# Reading an Antibody Interface on the Mutator Protein

Target, Mutator protein (7,8-dihydro-8-oxoguanine-triphosphatase), possibly one domain of it: MTVRTPDPNPGWLSEGDLYEARSRLPMIYVEAVPVRLDPLGYVNEVGLLLQADDDASMIRSLVSGRVLYRETIRAALMRHIEKDLGPLALPQLPLSPVPFTVAEYFPAPSQTGFTDERQHAVSLAYVIPVTGECSPRQDALELTWMTPQEVLSPLVQAEFDGGRGELVKQALAFAGFNPA

Starting antibody Fv, heavy chain variable domain, then light: VH: EVQLQESGPSLVKPSQTLSLTCSVTGDSVAHSIQSWIRKFPGNKLEYMGYILINGRTSYHPSLKSRISITRDTSKNQYYLQLNSVTTEDTATYYCARFPQGYWGQGTSVTVSS VL: DIVLTQSPATLSVTPGDSVSLSCRASQSVGEFLHWYQQKSHESPRLLIKYATTLASGIPSRFSGSGSGTDFTLSINSVETEDFGMYFCQQEESDPLTFGGGTKLEIK

The two are predicted to dock like this:
Amino acid sequence: MTVRTPDPNPGWLSEGDLYEARSRLPMIYVEAVPVRLDPLGYVNEVGLLLQADDDASMIRSLVSGRVLYRETIRAALMRHIEKDLGPLALPQLPLSPVPFTVAEYFPAPSQTGFTDERQHAVSLAYVIPVTGECSPRQDALELTWMTPQEVLSPLVQAEFDGGRGELVKQALAFAGFNPA
Amino acid sequence: EVQLQESGPSLVKPSQTLSLTCSVTGDSVAHSIQSWIRKFPGNKLEYMGYILINGRTSYHPSLKSRISITRDTSKNQYYLQLNSVTTEDTATYYCARFPQGYWGQGTSVTVSS
Amino acid sequence: DIVLTQSPATLSVTPGDSVSLSCRASQSVGEFLHWYQQKSHESPRLLIKYATTLASGIPSRFSGSGSGTDFTLSINSVETEDFGMYFCQQEESDPLTFGGGTKLEIK
């Protein structure tokens, strides 16, 4: 019997197996905040994805996805960066990447401030400098580059869902940027 | 290049509904915050409200009972509806797109019998 | 509601003068304050975003300073095309609000 893979880069989980796993286990994710650096090494721009939420609505989101069984963190980051930013993004990813934080997502509002109604997930979050051309290939996925001040503004922060606005604030605090 | 253009009636009778359209070219209305702002005689500006990319709206409290901001991504337009207008709603109405700060040319609306 | 108080209401100057326009917020808006210029019969034009950042295409004679509650727009060596209305606008808290404006006019 052939099991169909439920994800774009699946391997071994069908949709049914994924549903069962999500009901029994915390899922492991990576999230990446892609950045363009100025010549002094400060963040100049942040790459945010625009993802369709329903018929007419968009949300701001991040490069993200599951770490698969027997997949290293580095391999998962590279796979999702290619999936969401395209093969020419040229990410600067070290051999042993270290997250700037860990975000704990729960199906209902929680003390952590991170919510994902599908699942309990533990997400390792990274700041990833990119130097190449970023060109998402999915129809419902577009890429916008914003300055740190734009991303930090209350209006843009309100466009994130599930606590991801706060995650981007933490990414900027970690990486550093020049105020105007 | 993103451009915004207001359209709608220049004269509306009291108690009627003012309906304005903002047509956007150069990018999708769903990619940025879209706003309505008006300027009263005497050069006072009022931020009437906005619609976020996720469809959530925020309205000035004095208008909340009678204002609606909506959009149609297939036409790349967004709309202002202001119910039960009075002569105090006479103003120049602007659509605007933030954070980039693009504004339409403005449309003058007079509320008079 | 955050009230933005601009002063002076009117400023009469000769081209070549340098001027400063004040905007005071009733409570802190951090850096989320913007400056607009509006000439007669034109739409507002963004000059300064986030208190200090010059908007694209705006001449360097314009600058902004301040944070929190006290903000200043400066025009170094006013030119004839600079006469008109100047508004500050805060983006910290709903409802978003504008100041009452400063009219810059020829002396």

The antibody sits against two neighbouring pieces of the target. One is a largely helical stretch running from Q149 to E159, which mixes greasy residues such as L152 and L155 with acidic E150 and E159. The other is a strand edge that includes L50, M58 and R60. In the starting design, the heavy chain covers the strand edge and the far end of the helical stretch, while the light chain covers the near end, around Q149 to L155.

Binder residues carry the prefix H: or L: for heavy or light chain, and target residues carry none. Numbers simply count along each chain as shown. The structures and binding outcomes below all come from computation; nothing here has been observed in an experiment.

Each design makes one edit to the parent sequence, meaning the best design so far. At first, that is the starting antibody.

## The CDR-L2 contact at L:50

The first design carries L:Y50L, in the second light-chain loop. It comes out behind the parent sequence in the prediction. Tyrosine lies against Q149 and E150, and leucine still reaches both. Nearby L:K49 even gains a salt bridge with E150, while H:L52 loses its contact with E159. What leucine lacks is an aromatic ring, which may be what this spot rewards. The parent keeps Y50.

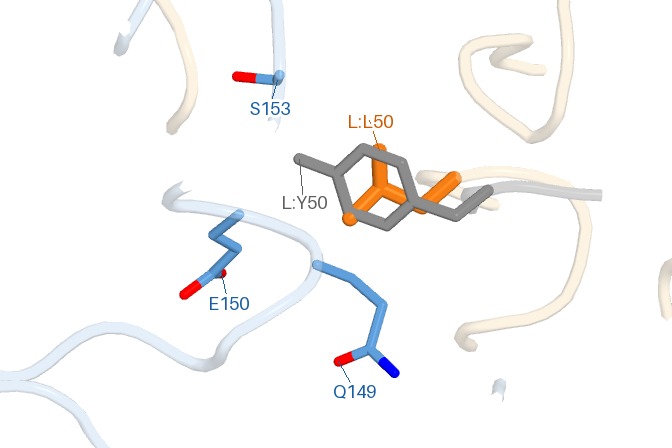
L:Y50L beside target residues Q149, E150 and S153, with the old side chain in gray, the new one in orange and the target in blue. The close-ups each come from a single predicted structure, whose polar contacts are dashed; the text follows the consensus of the predictions, so the two can differ.

At the same position, L:Y50R comes out far behind in the prediction. Arginine keeps the contact with Q149 but loses the one with E150, even though its positive charge might be expected to attract that acid. A long, charged chain seems a poor substitute for a ring here. The parent sequence is again unchanged.

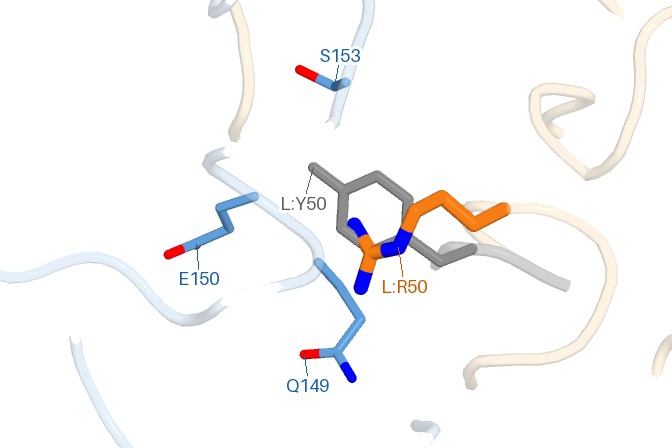
L:Y50R beside target residues Q149, E150 and S153.

## The CDR-H2 loop over the end of the helix

Next comes H:L52V, in the second heavy-chain loop, and in the prediction it falls far behind. Leucine rests against A158 and E159, whereas the shorter valine touches only E159. H:I33 also loses its contact with E159, and acidic H:D27 now lies near acidic E142. The simplest inference is that valine is too small to fill the space. L52 stays.

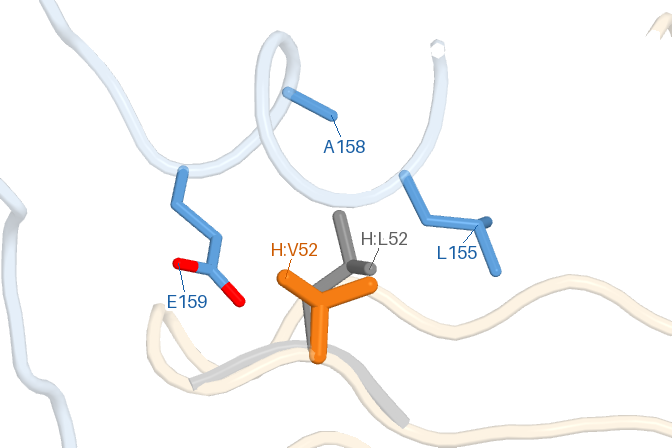
H:L52V beside target residues L155, A158 and E159.

With H:R56L, the design comes out level with the parent in the prediction. The arginine side chain hydrogen-bonds to the backbone of A158; leucine gives that up and makes only marginal contact with the same residue. This hydrogen bond therefore appears to add little to predicted binding. With no gain, R56 is retained.

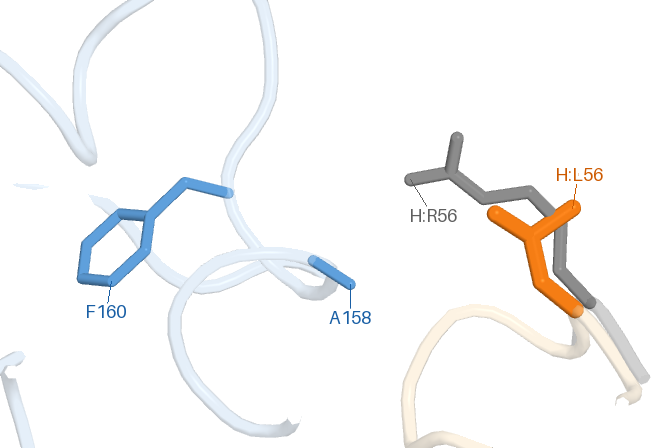
H:R56L beside target residues A158 and F160.

## The CDR-L1 and CDR-H1 loops

L:E31F, in the first light-chain loop, comes out ahead in the prediction. Glutamate has no lasting contact with the target, but phenylalanine lies against Q149, L152 and P179. Across the interface, H:F98 also picks up a contact with S153. A plausible reason is that a greasy ring buries surface that a charged side chain left unused. F31 joins the parent sequence and is present in every design from here on.

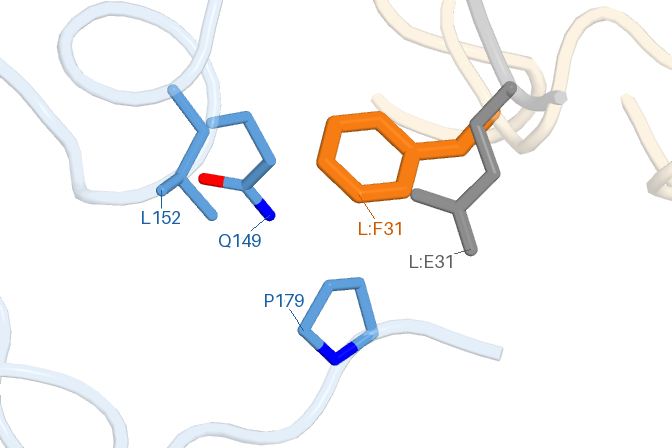
L:E31F beside target residues Q149, L152 and P179.

H:I33P, in the first heavy-chain loop, also comes out ahead in the prediction. Both side chains touch L155 and E159, so the direct contacts do not explain the change. Around them, H:L52 gains L155 and the side chain of H:R71 gains a hydrogen bond to the backbone of A56, while L:E91 loses L155. Proline is more rigid than isoleucine, which may help, but that is only a guess. P33 is carried forward alongside F31.

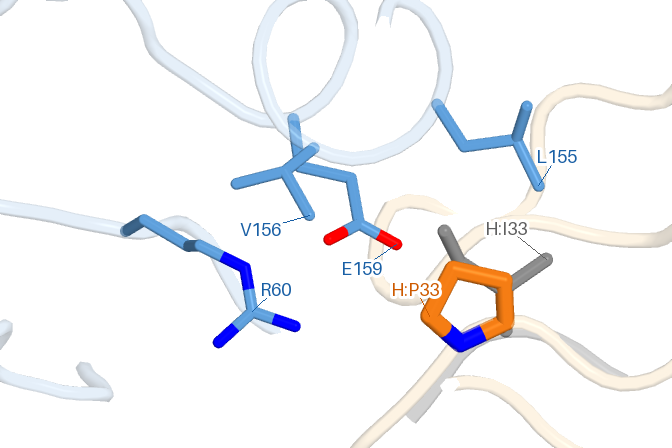
H:I33P beside target residues R60, L155, V156 and E159.

Now the new proline is itself replaced, by H:P33D, and the design drops far behind in the prediction. Aspartate sits close to E159, another acid, and no longer touches L155. H:L52 loses both L155 and E159, and H:I53 loses I59. There are gains too: H:R56 forms a salt bridge with D161, and L:E91 regains L155. Repulsion between the two acids probably outweighs them. P33 remains.

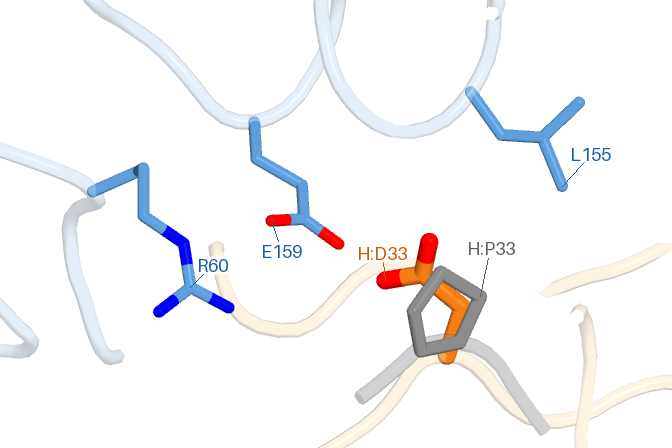
H:P33D beside target residues R60, L155 and E159.

L:F32Y adds a single hydroxyl group to a phenylalanine, and the result comes out behind in the prediction. The ring still lies against L152, S153 and P154, and the tyrosine side chain adds hydrogen bonds to the backbone of L152 and S153. Meanwhile, neighbouring L:F31 loses L152. New hydrogen bonds evidently do not guarantee a better prediction; the slightly larger, more polar side chain may fit less well. F32 is kept.

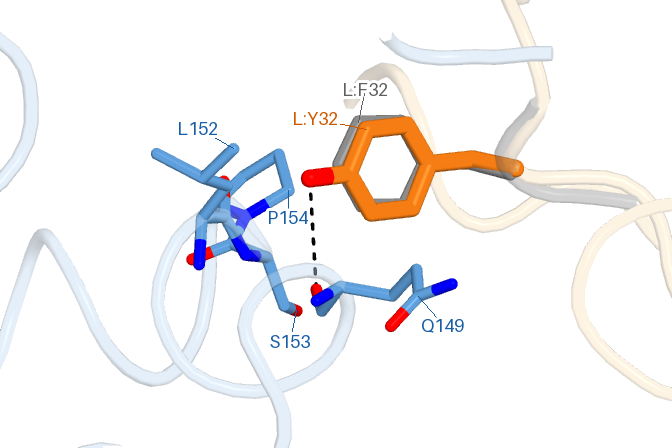
L:F32Y beside target residues Q149, L152, S153 and P154.

## The light-chain surface around S153 and P154

In the third light-chain loop, L:E91R comes out far behind in the prediction. Glutamate hydrogen-bonds to S153, while arginine loses that bond and only grazes P154. The heavy chain is disturbed as well: H:L52 loses L155, H:R71 loses its hydrogen bond to A56, and H:F98 loses E150. Losing the S153 bond is the most direct explanation, though the wider changes may matter too. E91 stays in the parent.

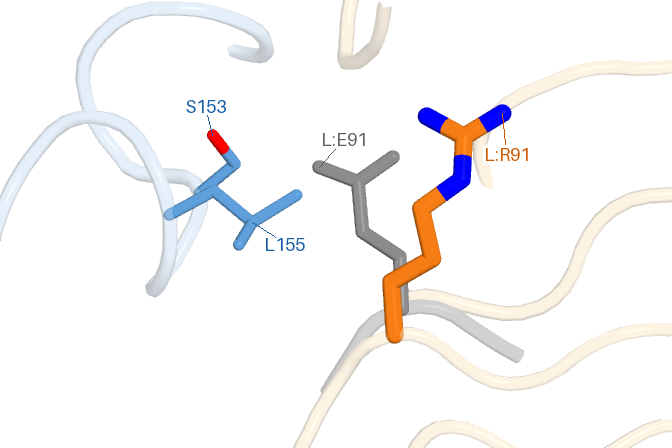
L:E91R beside target residues S153 and L155.

L:T52I, in the second light-chain loop, comes out level in the prediction. Threonine has no lasting contact, whereas isoleucine reaches A180. At the same time, L:F31 loses its contact with L152. The small greasy contact gained may simply offset the one lost. The parent sequence keeps T52.

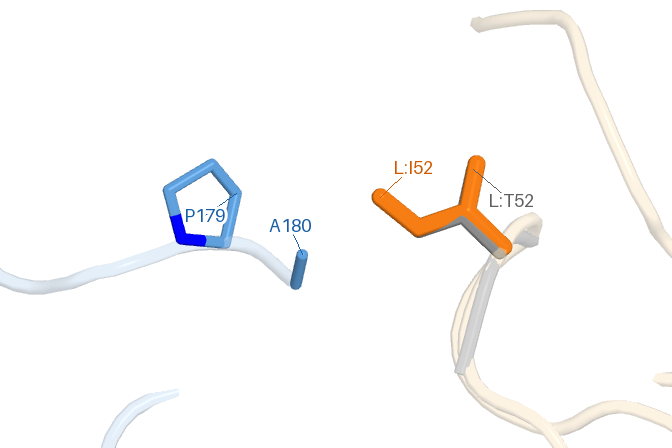
L:T52I beside target residues P179 and A180.

L:E92W places a large aromatic side chain in the third light-chain loop, and the prediction again puts the design level with its parent. Glutamate scarcely meets P154, while tryptophan lies firmly against it. In exchange, L:F31 loses both L152 and F177. Added bulk at one position seems to be paid for at another. E92 is retained.

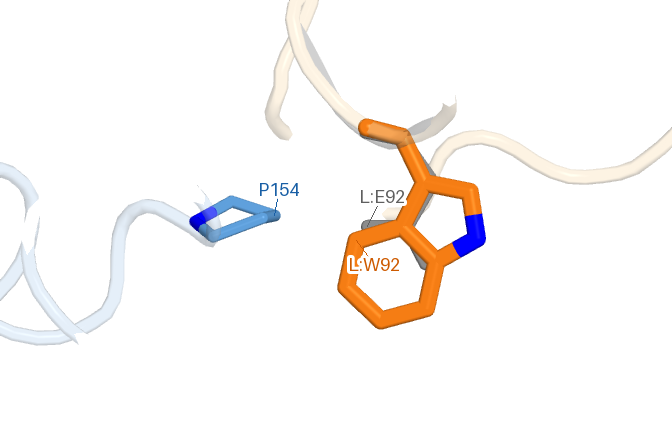
L:E92W beside target residue P154.

Returning to the first light-chain loop, L:F32W comes out behind in the prediction. Tryptophan touches the same three residues as phenylalanine: L152, S153 and P154. L:F31 loses L152, but the two preceding designs lose that contact too and still come out level, so it is a weak explanation. Like tyrosine before it, tryptophan is larger than phenylalanine, so the space may be tight. F32 remains.

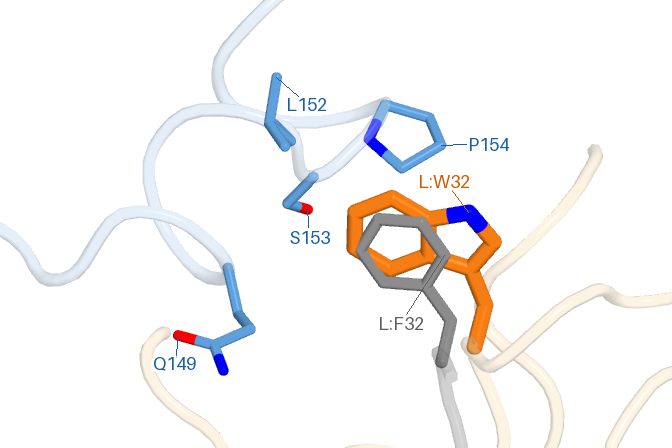
L:F32W beside target residues Q149, L152, S153 and P154.

## The CDR-H2 loop along the strand edge

H:N54D swaps a neutral side chain for a negatively charged one of similar size, and it comes out far behind in the prediction. Asparagine has a backbone-to-backbone hydrogen bond with M58, and its side chain bonds to the backbone of A158. With aspartate, both disappear, leaving a bond from the loop's backbone to S57. H:P33 loses L155 and E159, H:L52 loses L155, and H:D27 comes near E142. Gains by H:A30 on M58 and L:E91 on L155 do not compensate. The added negative charge probably suits this acidic neighbourhood poorly. N54 stays.

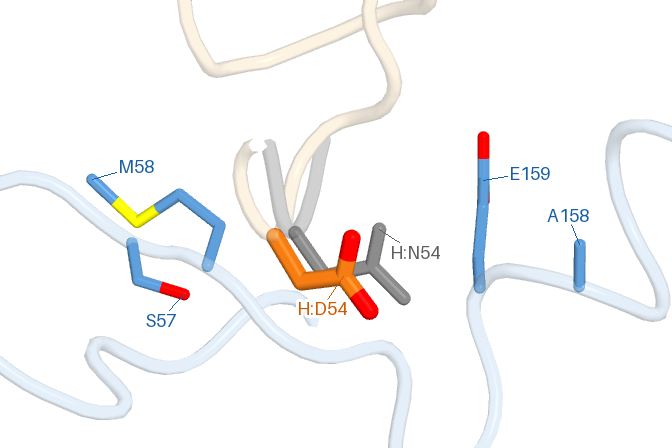
H:N54D beside target residues S57, M58, A158 and E159.

One position earlier, H:I53V comes out level in the prediction. Isoleucine touches M58, I59, R60 and E159; valine keeps M58 and E159, loses I59 and R60, and gains L50. The backbone hydrogen bonds to M58 and E159 survive. Both side chains are greasy and close in size, which may be why the swap costs so little. The parent keeps I53.

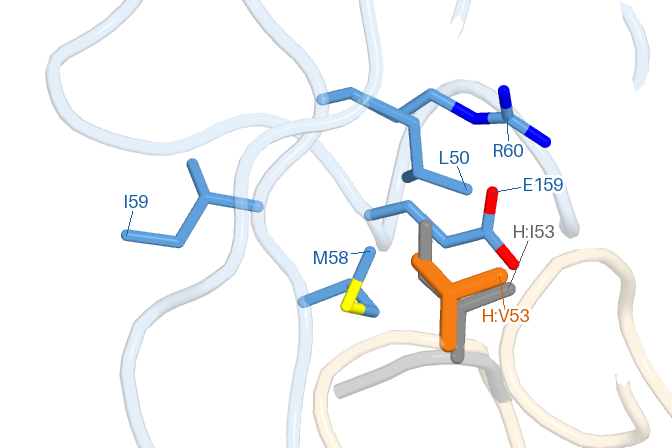
H:I53V beside target residues L50, M58, I59, R60 and E159.

## The CDR-L2 contact revisited

L:Y50H comes out level in the prediction. Histidine still lies against Q149 but gives up E150, just as arginine does at this position. Unlike arginine or leucine, it keeps an aromatic ring, which may be why it holds its place. Y50 is nevertheless retained.

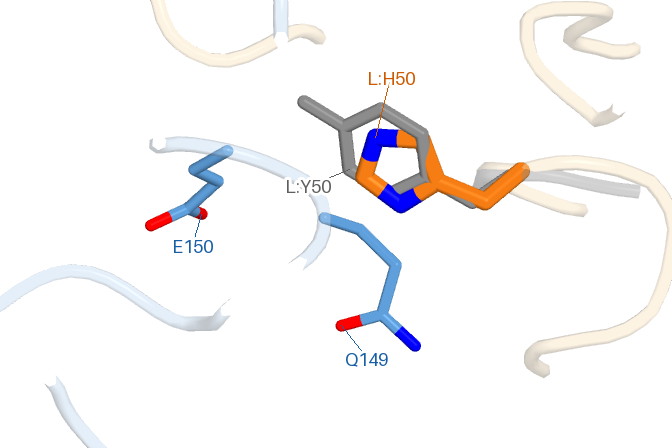
L:Y50H beside target residues Q149 and E150.

L:Y50K comes out far behind in the prediction. Tyrosine's contacts with Q149 and E150 are clear, but the model does not settle on a trustworthy placement for the lysine version, so its contacts cannot be compared. The outcome does match arginine's: another long, positively charged chain without a ring. Y50 stays.

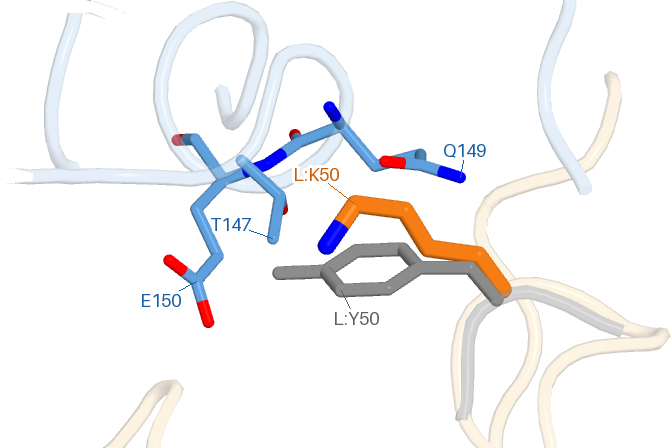
L:Y50K laid onto the parent's pose, beside target residues T147, Q149 and E150.

## The resulting antibody

The best design overall is the starting antibody with two edits, L:E31F and H:I33P. It comes out far ahead of the start in the prediction.

Best design, heavy chain variable domain, then light: VH: EVQLQESGPSLVKPSQTLSLTCSVTGDSVAHSPQSWIRKFPGNKLEYMGYILINGRTSYHPSLKSRISITRDTSKNQYYLQLNSVTTEDTATYYCARFPQGYWGQGTSVTVSS VL: DIVLTQSPATLSVTPGDSVSLSCRASQSVGFFLHWYQQKSHESPRLLIKYATTLASGIPSRFSGSGSGTDFTLSINSVETEDFGMYFCQQEESDPLTFGGGTKLEIK

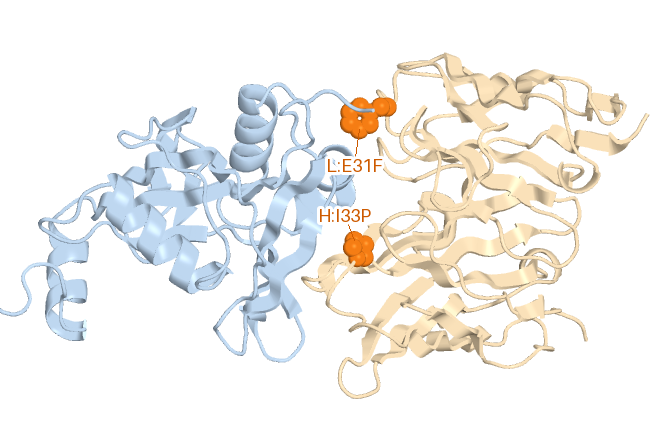
The whole complex, with the target in pale blue, the binder in pale orange and the side chains that differ from the start shown as orange spheres.

## What this site asks of a binder

On the light chain, the predictions favor aromatic side chains along Q149 to P154. Position L:50 wants a ring: tyrosine and histidine are level, leucine is behind, and arginine and lysine are far behind. At L:31, phenylalanine beats glutamate, the only comparison made there. At L:32, phenylalanine is preferred to the larger tyrosine and tryptophan. L:E91 is worth keeping for its bond to S153, although only arginine was tried in its place.

On the heavy chain, H:52 wants leucine's full length, and H:54 wants neutral asparagine. Position H:33 favors proline over isoleucine, for reasons the contacts leave open, and aspartate does badly there. Valine is acceptable at H:53, as is leucine at H:56. L:52 and L:92 also tolerate the greasy replacements tried, without rewarding them.

The main things to avoid are new negative charge at H:33 or H:54, near the target's acids, and long, positively charged chains at L:50. A broader caution follows: an added contact or hydrogen bond is not in itself a predicted improvement, because it can come at the expense of a neighbour or of the fit.